Tuning a minibinder against a DUF1311 protein

The target was a DUF1311 domain-containing protein from Enterobacterales, and the sequence used may represent just one domain of it.

Target sequence: MNHTKIVPSLFVFIPFVLHASNPCSDIKLSAQVFLCSKVTFEHSDSELNNTYKNLLSTVRKEYSTQPDLAVEYIEKIKSSQRAWLNFRDANCAVYSFQIDEKSQAYDTAMYSCKNDMTRERIEGLKDILAQ

The starting design was a 94-residue helical minibinder: SEKEKVEKLLVIKFAKVPTDSKLYKVLLIFFDVLHFAKEKKISEKTKKSFKKALEYFAKKDDEKAKKIIESLEEFLKKNQPELYEILKEVKEEQ

In silico complex, binder last:
Amino acid sequence: MNHTKIVPSLFVFIPFVLHASNPCSDIKLSAQVFLCSKVTFEHSDSELNNTYKNLLSTVRKEYSTQPDLAVEYIEKIKSSQRAWLNFRDANCAVYSFQIDEKSQAYDTAMYSCKNDMTRERIEGLKDILAQ
Amino acid sequence: SEKEKVEKLLVIKFAKVPTDSKLYKVLLIFFDVLHFAKEKKISEKTKKSFKKALEYFAKKDDEKAKKIIESLEEFLKKNQPELYEILKEVKEEQ
Repeated sequence: MNHTKIVPSLFVFIPFVLHASNPCSDIKLSAQVFLCSKVTFEHSDSELNNTYKNLLSTVRKEYSTQPDLAVEYIEKIKSSQRAWLNFRDANCAVYSFQIDEKSQAYDTAMYSCKNDMTRERIEGLKDILAQ
Repeated sequence: SEKEKVEKLLVIKFAKVPTDSKLYKVLLIFFDVLHFAKEKKISEKTKKSFKKALEYFAKKDDEKAKKIIESLEEFLKKNQPELYEILKEVKEEQ
């Protein structure tokens, strides 16, 4: 009998904003510029995922008496979201092209670009949700 | 160090720049340059990007931009002649 060795990774506790303050306030170092961009994107990406789940849930409720339509609508929304996520990655690679991928500045550019696009997409999903 | 001096000037400038602006990406290109300044070879992509960023940034007519250029020039003269030559070329084109 072969046991897959599961090695629990040491949990690296990324500091919250608790005592380190908001990483986007009082920026004095380039590492703080990066951290601000990362945290800002993580927040918008989380909001995107929540908005997306709410949209799917709302469609299921609104089409509860027409389940074939619910399935069809949900599949179109899922397909749209996959295409948009692929576009977000590709578009931000174009935006960040002028910066070397090995540089921290590249990651900052990617996070900033993704955040801007993600905030716009959230509004688009909310427009669908609203009617 | 001279690198730290340039970095501090760039960070101060970042505090006033919207993240969706062209200037924001230009400042990130300068951070990129600082990251690679001690490499023996500088890629053609980095050289081209730096020249374009300088051409854009040099059109910013303010004292903070001038201080950044001066500090960057001092650092590059000592640490990366190829990028220093690009900076001089752009200054002469002014």

The site on the target combined helices and loops. One part ran from Ile27 to Val33, another from Tyr95 through a loop containing Gln98, Ile99, Asp100 and Ser103, and a third along a helix from Ala105 to Asp116. The binder faced this surface with its first three helices.

All structures and outcomes here were computed, so a change's verdict reflects a predicted interface and not a measured affinity. A script chose the changes, applying each trial to the best design so far.

Trial 1. Isoleucine went in place of Phe14, a residue in the binder's first helix that rested against the target's Val33. The modelled interaction got stronger, and the change was kept. Ile14 touched the same valine, so the contacts alone did not explain the gain. A compact side chain that branches near the backbone may simply have fitted this small hydrophobic spot better.

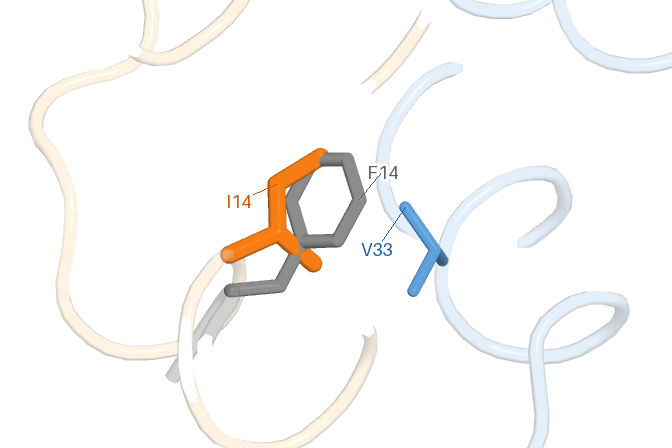
Isoleucine in place of binder Phe14 beside target Val33, with the old side chain in gray, the new one in orange and the target in blue. Here and below, any dashes link polar atoms that lie close in one sampled model; only those that persist from model to model count as bonds in the text.

Trial 2. The binder received isoleucine in place of Thr19 and methionine in place of Ile29. Thr19, in a loop, had only grazed the target's Tyr95, Ser112 and Asp116, while Ile29, in the second helix, lay against its Gln98 and Ile99. The pair was computed to be strongly unfavorable and was dropped. The variant could not be placed reliably on the target, leaving no contacts to interpret and no way to divide the blame.

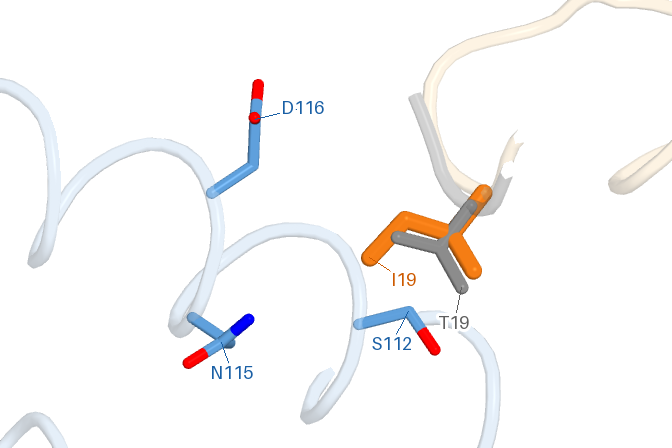
Isoleucine in place of binder Thr19, shown with target Ser112, Asn115 and Asp116.

Trial 3. Glycine was tried in place of Lys25 in the binder's second helix. The lysine had leaned on the target's Tyr95 and formed hydrogen bonds with that residue's backbone and with Gln98. The modelled interaction got weaker, so lysine stayed. Gly25 made no lasting contact, and an added hydrogen bond from binder Ser49 to target Gln98 did not make up the difference. Losing both lysine's long nonpolar stem and its hydrogen-bonding tip was the likely cost, though glycine can also loosen a helix.

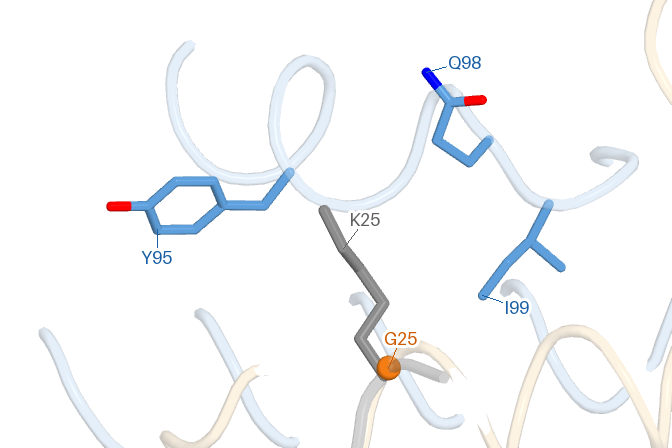
Glycine in place of binder Lys25, with target Tyr95, Gln98 and Ile99.

Trial 4. In the binder's first helix, lysine went in place of Glu7, which had touched and hydrogen-bonded to the target's Ser30. The modelled interaction was essentially unchanged, and the change was not adopted. Lys7 found no steady partner, and binder Asp20 now sat near the similarly charged target Asp116. That even a charge reversal passed so quietly suggested that the bond to Ser30 contributed little.

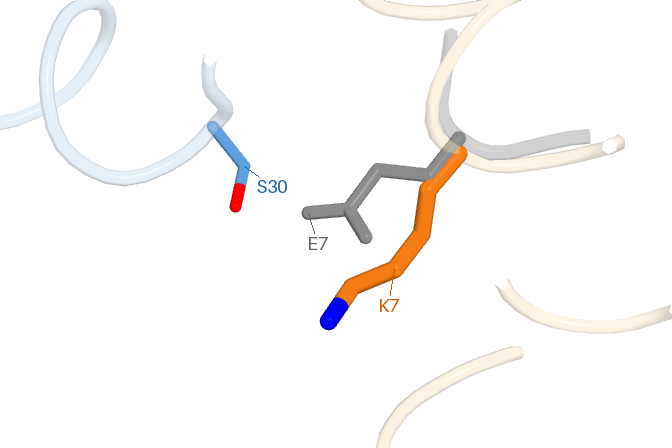
Lysine in place of binder Glu7, near target Ser30.

Trial 5. Leucine went in place of the binder's Ile14, the neighbor of target Val33. This was computed to be unfavorable, and isoleucine remained. Leu14 still reached Val33, while binder Tyr24 gained a hydrogen bond to target Ser112 and binder Leu28 lost touch with target Ala105. Leucine and isoleucine are the same size, so isoleucine's advantage over both leucine and phenylalanine probably came from its shape.

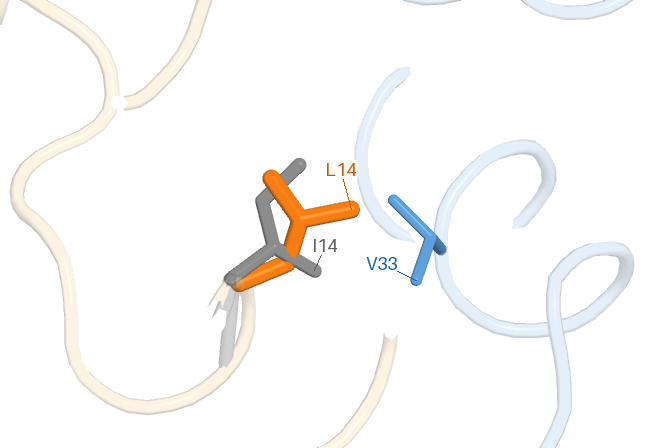
Leucine in place of binder Ile14, beside target Val33.

Trial 6. Glutamate was put in place of the binder's Lys25, which lay along target Tyr95 and hydrogen-bonded to its backbone and to Gln98. The modelled interaction got much weaker, and the variant was discarded. No dependable bound arrangement emerged. A plausible reading is that glutamate, like glycine, could not donate lysine's hydrogen bonds, and that its negative charge was also unwelcome near a backbone carbonyl oxygen.

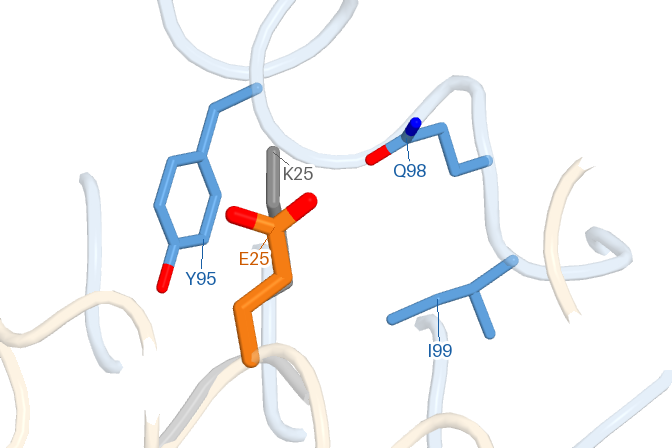
Glutamate in place of binder Lys25, laid onto the earlier design's pose, with target Tyr95, Gln98 and Ile99.

Trial 7. The binder's third helix took histidine in place of both Ser49 and Lys52. Ser49 had nestled against the target's Gln98 and hydrogen-bonded to its backbone, whereas Lys52 only brushed that glutamine. Together the changes were computed to be very unfavorable, and neither was kept. His49 touched target Phe97 and Gln98 without the backbone bond, and His52 had no consistent contact. Elsewhere, binder Val11, Leu28 and His35 each lost a contact, although Glu7 and Tyr24 gained hydrogen bonds. A bulky ring at position 49 may have shifted the binder, but the two changes were not tested separately.

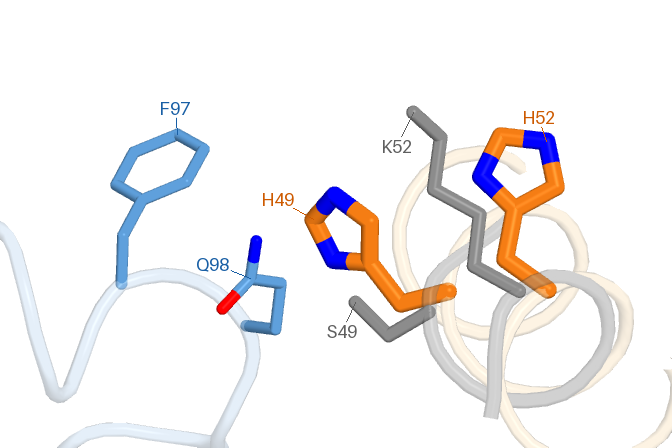
Histidines in place of binder Ser49 and Lys52, with target Phe97 and Gln98.

Trial 8. Isoleucine went in place of Leu28, which projected from the binder's second helix among the target's Ile99, Ala105, Thr108 and Ala109. The modelled interaction became far weaker, so leucine was retained. Ile28 no longer reached Ala109, and around target Ser30, binder Val11 lost a contact while Glu7 gained a backbone hydrogen bond. This largely nonpolar hollow seemed to need leucine's shape, with the branch farther out from the helix.

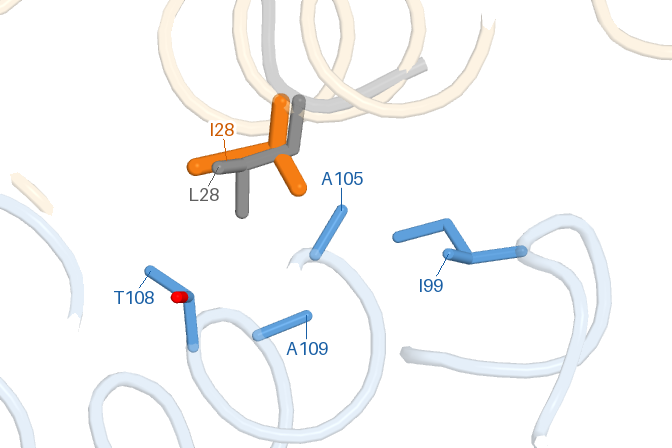
Isoleucine in place of binder Leu28, among target Ile99, Ala105, Thr108 and Ala109.

Trial 9. Threonine was tried in place of the binder's Ser49, which sat against target Gln98 and bonded to its backbone. The change was computed to be unfavorable and was set aside. Thr49 still touched Gln98, as binder Lys45 now did too, but the backbone hydrogen bond was gone, along with binder Leu28's contact with target Ala105. Threonine's extra methyl group may have kept its hydroxyl from lining up. Both larger residues tried here lost the same bond.

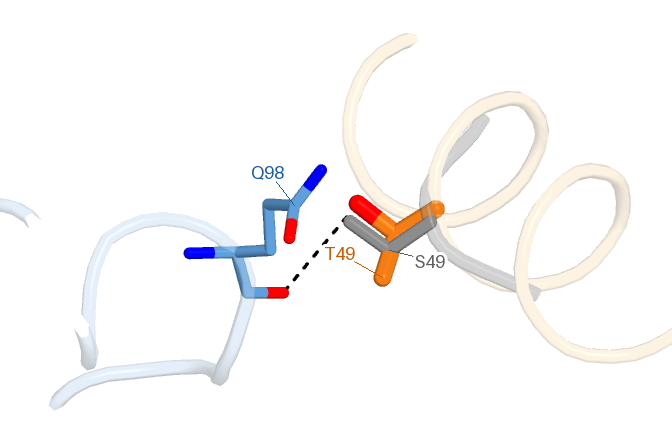
Threonine in place of binder Ser49, next to target Gln98.

Trial 10. This trial put leucine in place of the binder's Glu7 and lysine in place of its Phe36. Glu7 had hydrogen-bonded to target Ser30, and Phe36, in the second helix, had rested on target Asp100 and Ser103. The modelled interaction got weaker, and both changes were dropped. Leu7 made no stable contact, while Lys36 formed a salt bridge with Asp100 and binder Lys45 reached target Gln98. An exposed salt bridge often gains little because both charges are already well hydrated, which may have applied here. Either change could have caused the decline.

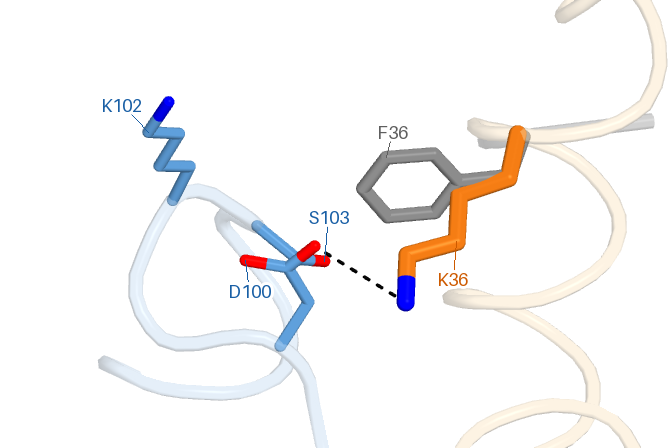
Lysine in place of binder Phe36, with target Asp100, Lys102 and Ser103.

Trial 11. Glutamine went in place of the binder's Phe36, whose ring lay against target Asp100 and Ser103. This was computed to be favorable, and the variant became the best design so far. Gln36 touched Asp100 with no new hydrogen bond, and binder Tyr24 eased away from target Ser112, so the contacts offered no clear explanation. A neutral polar side chain may have suited this polar loop better than an aromatic ring.

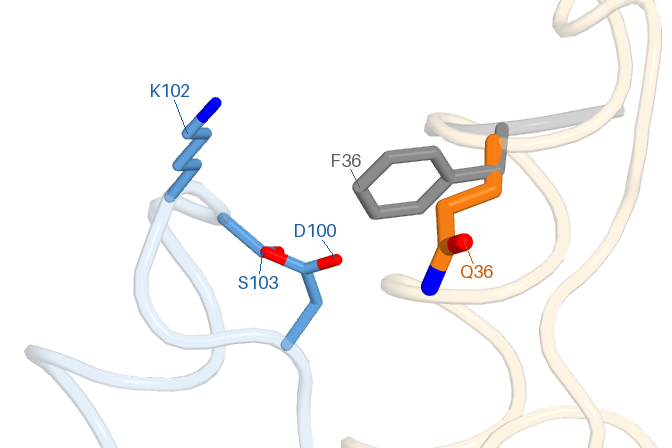
Glutamine in place of binder Phe36, with target Asp100, Lys102 and Ser103.

Trial 12. In the binder's second helix, lysine was put in place of Phe31, which had pressed against the target's Ser30. The modelled interaction got much weaker, and phenylalanine stayed. Lys31 did hydrogen-bond to Ser30, and binder Val11, Ala15 and Tyr24 picked up contacts, while Leu28 lost target Ala105. The ring probably supplied a broad, firm surface that a flexible, charged side chain could not replace, even with an extra hydrogen bond.

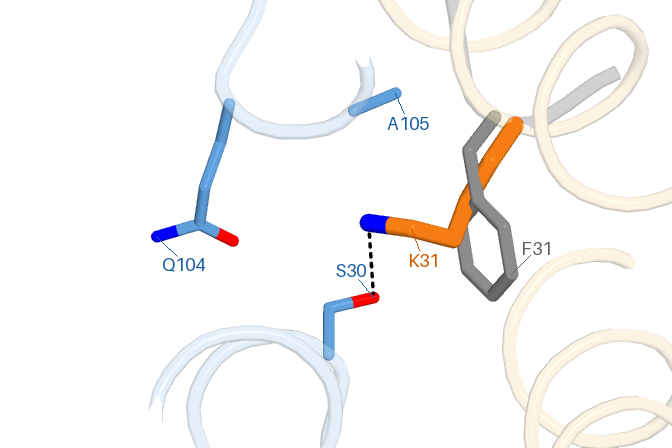
Lysine in place of binder Phe31, with target Ser30, Gln104 and Ala105.

Trial 13. Lysine went in place of Ile12, a residue in the binder's first helix with no persistent target contact. The change was computed to be about neutral and was not carried forward. Lys12 did not engage the target either, which likely explains why exchanging a hydrophobic side chain for a charged one mattered so little.

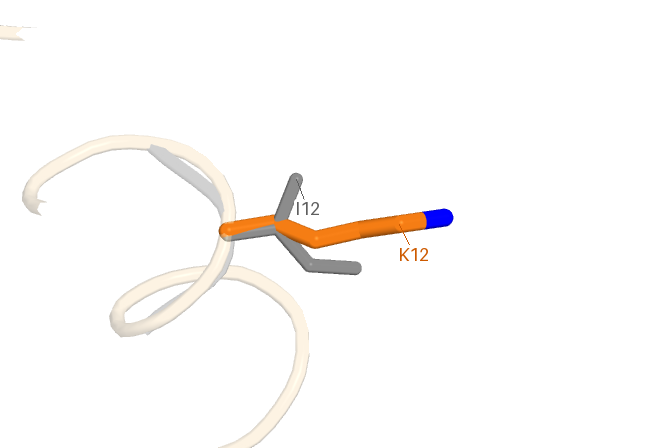
Lysine in place of binder Ile12, with no target residue close enough to draw.

Trial 14. The binder took alanine in place of Val11 and glutamate in place of Lys52. Val11, in the first helix, had lain along target Ile27, Lys28, Leu29 and Ser30, while Lys52 just skimmed target Gln98. The modelled interaction got stronger, and both changes were kept. Ala11 held all of valine's partners except Ser30, and Glu52 hydrogen-bonded to Gln98. Elsewhere, binder Ala15 reached target Ile27, binder Glu7 bonded to the Ser30 backbone, and binder Thr19 traded a hydrogen bond with target Ser112 for one with Asp116. Binder Leu28 and Ile29 lost touch with target Ala105 and Ile99, respectively. The smaller alanine may have let the helix settle, or the new bond to Gln98 may have helped, but neither change was isolated.

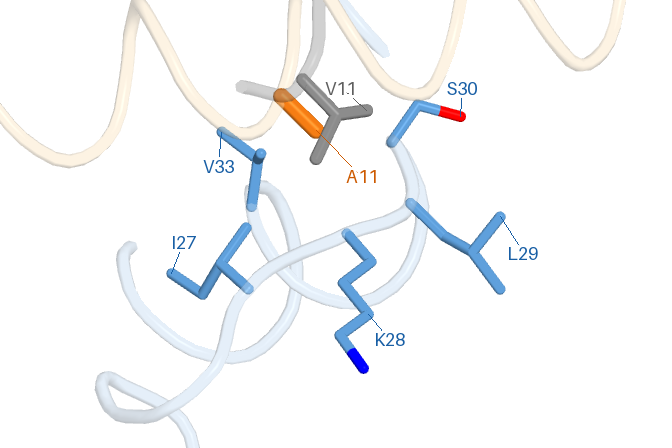
Alanine in place of binder Val11, with target Ile27, Lys28, Leu29, Ser30 and Val33.

Trial 15. Leucine was tried in place of Tyr24 in the binder's second helix. In the best design so far, this tyrosine both touched and hydrogen-bonded to target Ser112. The change was computed to be unfavorable and was left behind. Leu24 made only glancing contact with target Tyr95 and Ser112. Binder Ser21 and Lys45 gained contacts, but Leu28 lost target Ile99 and Gln36 lost target Asp100. Leucine presumably lacked the reach and the hydroxyl needed to span this gap.

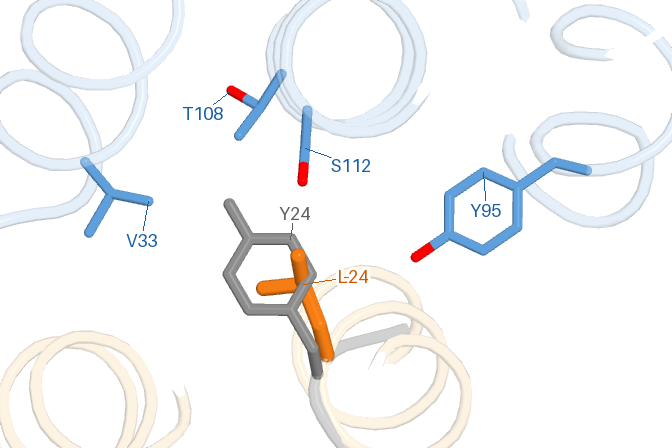
Leucine in place of binder Tyr24, with target Val33, Tyr95, Thr108 and Ser112.

Trial 16. Phenylalanine went back in place of the binder's Gln36, which sat against target Asp100. The modelled interaction got weaker, so glutamine was retained. Phe36 also touched Asp100, while binder Ile29 lost its contact with target Gln98. The result agreed with trial 11, supporting the inference that this polar loop was better matched by an amide than by a hydrophobic ring.

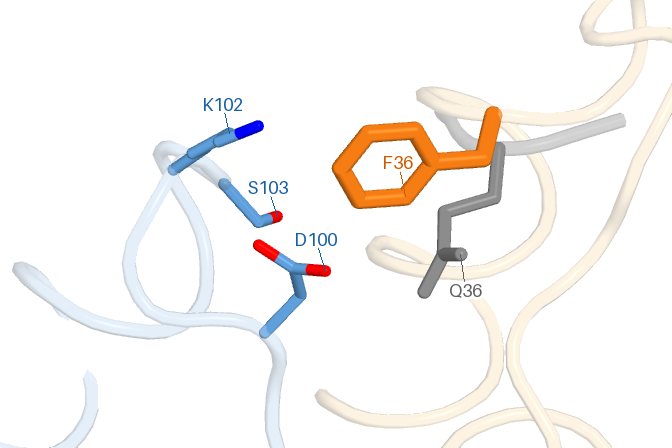
Phenylalanine in place of binder Gln36, with target Asp100, Lys102 and Ser103.

The best design overall came from trial 14. It carried alanine in place of Val11, isoleucine in place of Phe14, glutamine in place of Phe36 and glutamate in place of Lys52. Its modelled interaction was far stronger than that of the starting design, and its interface was predicted with confidence.

Final sequence: SEKEKVEKLLAIKIAKVPTDSKLYKVLLIFFDVLHQAKEKKISEKTKKSFKEALEYFAKKDDEKAKKIIESLEEFLKKNQPELYEILKEVKEEQ

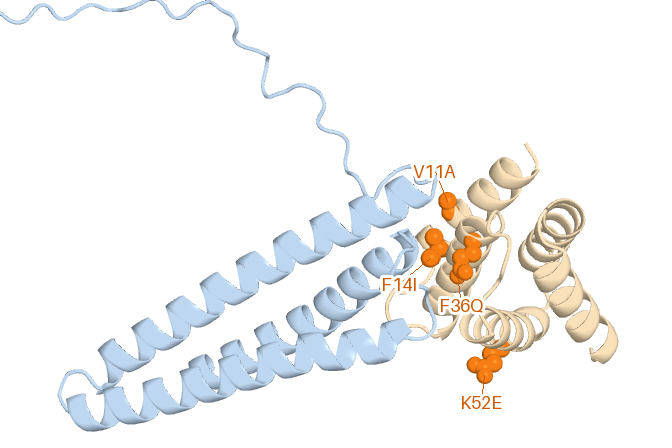
The whole final complex, with the target in pale blue, the binder in pale orange and the side chains that differ from the start as orange spheres.

For this target, the predictions favored an interface built around the binder's second helix. That meant leucine at 28 among target Ile99, Thr108 and Ala109, lysine at 25 bonding to target Tyr95 and Gln98, tyrosine at 24 reaching target Ser112, and phenylalanine at 31 against target Ser30. Around that core, they favored isoleucine at 14 beside target Val33, glutamine at 36 beside target Asp100, and a small serine at 49 for the backbone of target Gln98. Alanine at 11 and glutamate at 52 were favored as a pair, while binder positions 7 and 12 tolerated lysine.

The predictions argued against removing or reversing the charge at 25, putting lysine at 31, enlarging 49, or combining isoleucine at 19 with methionine at 29. They also warned against treating leucine and isoleucine as interchangeable, or assuming that a new hydrogen bond or salt bridge would strengthen the modelled interaction.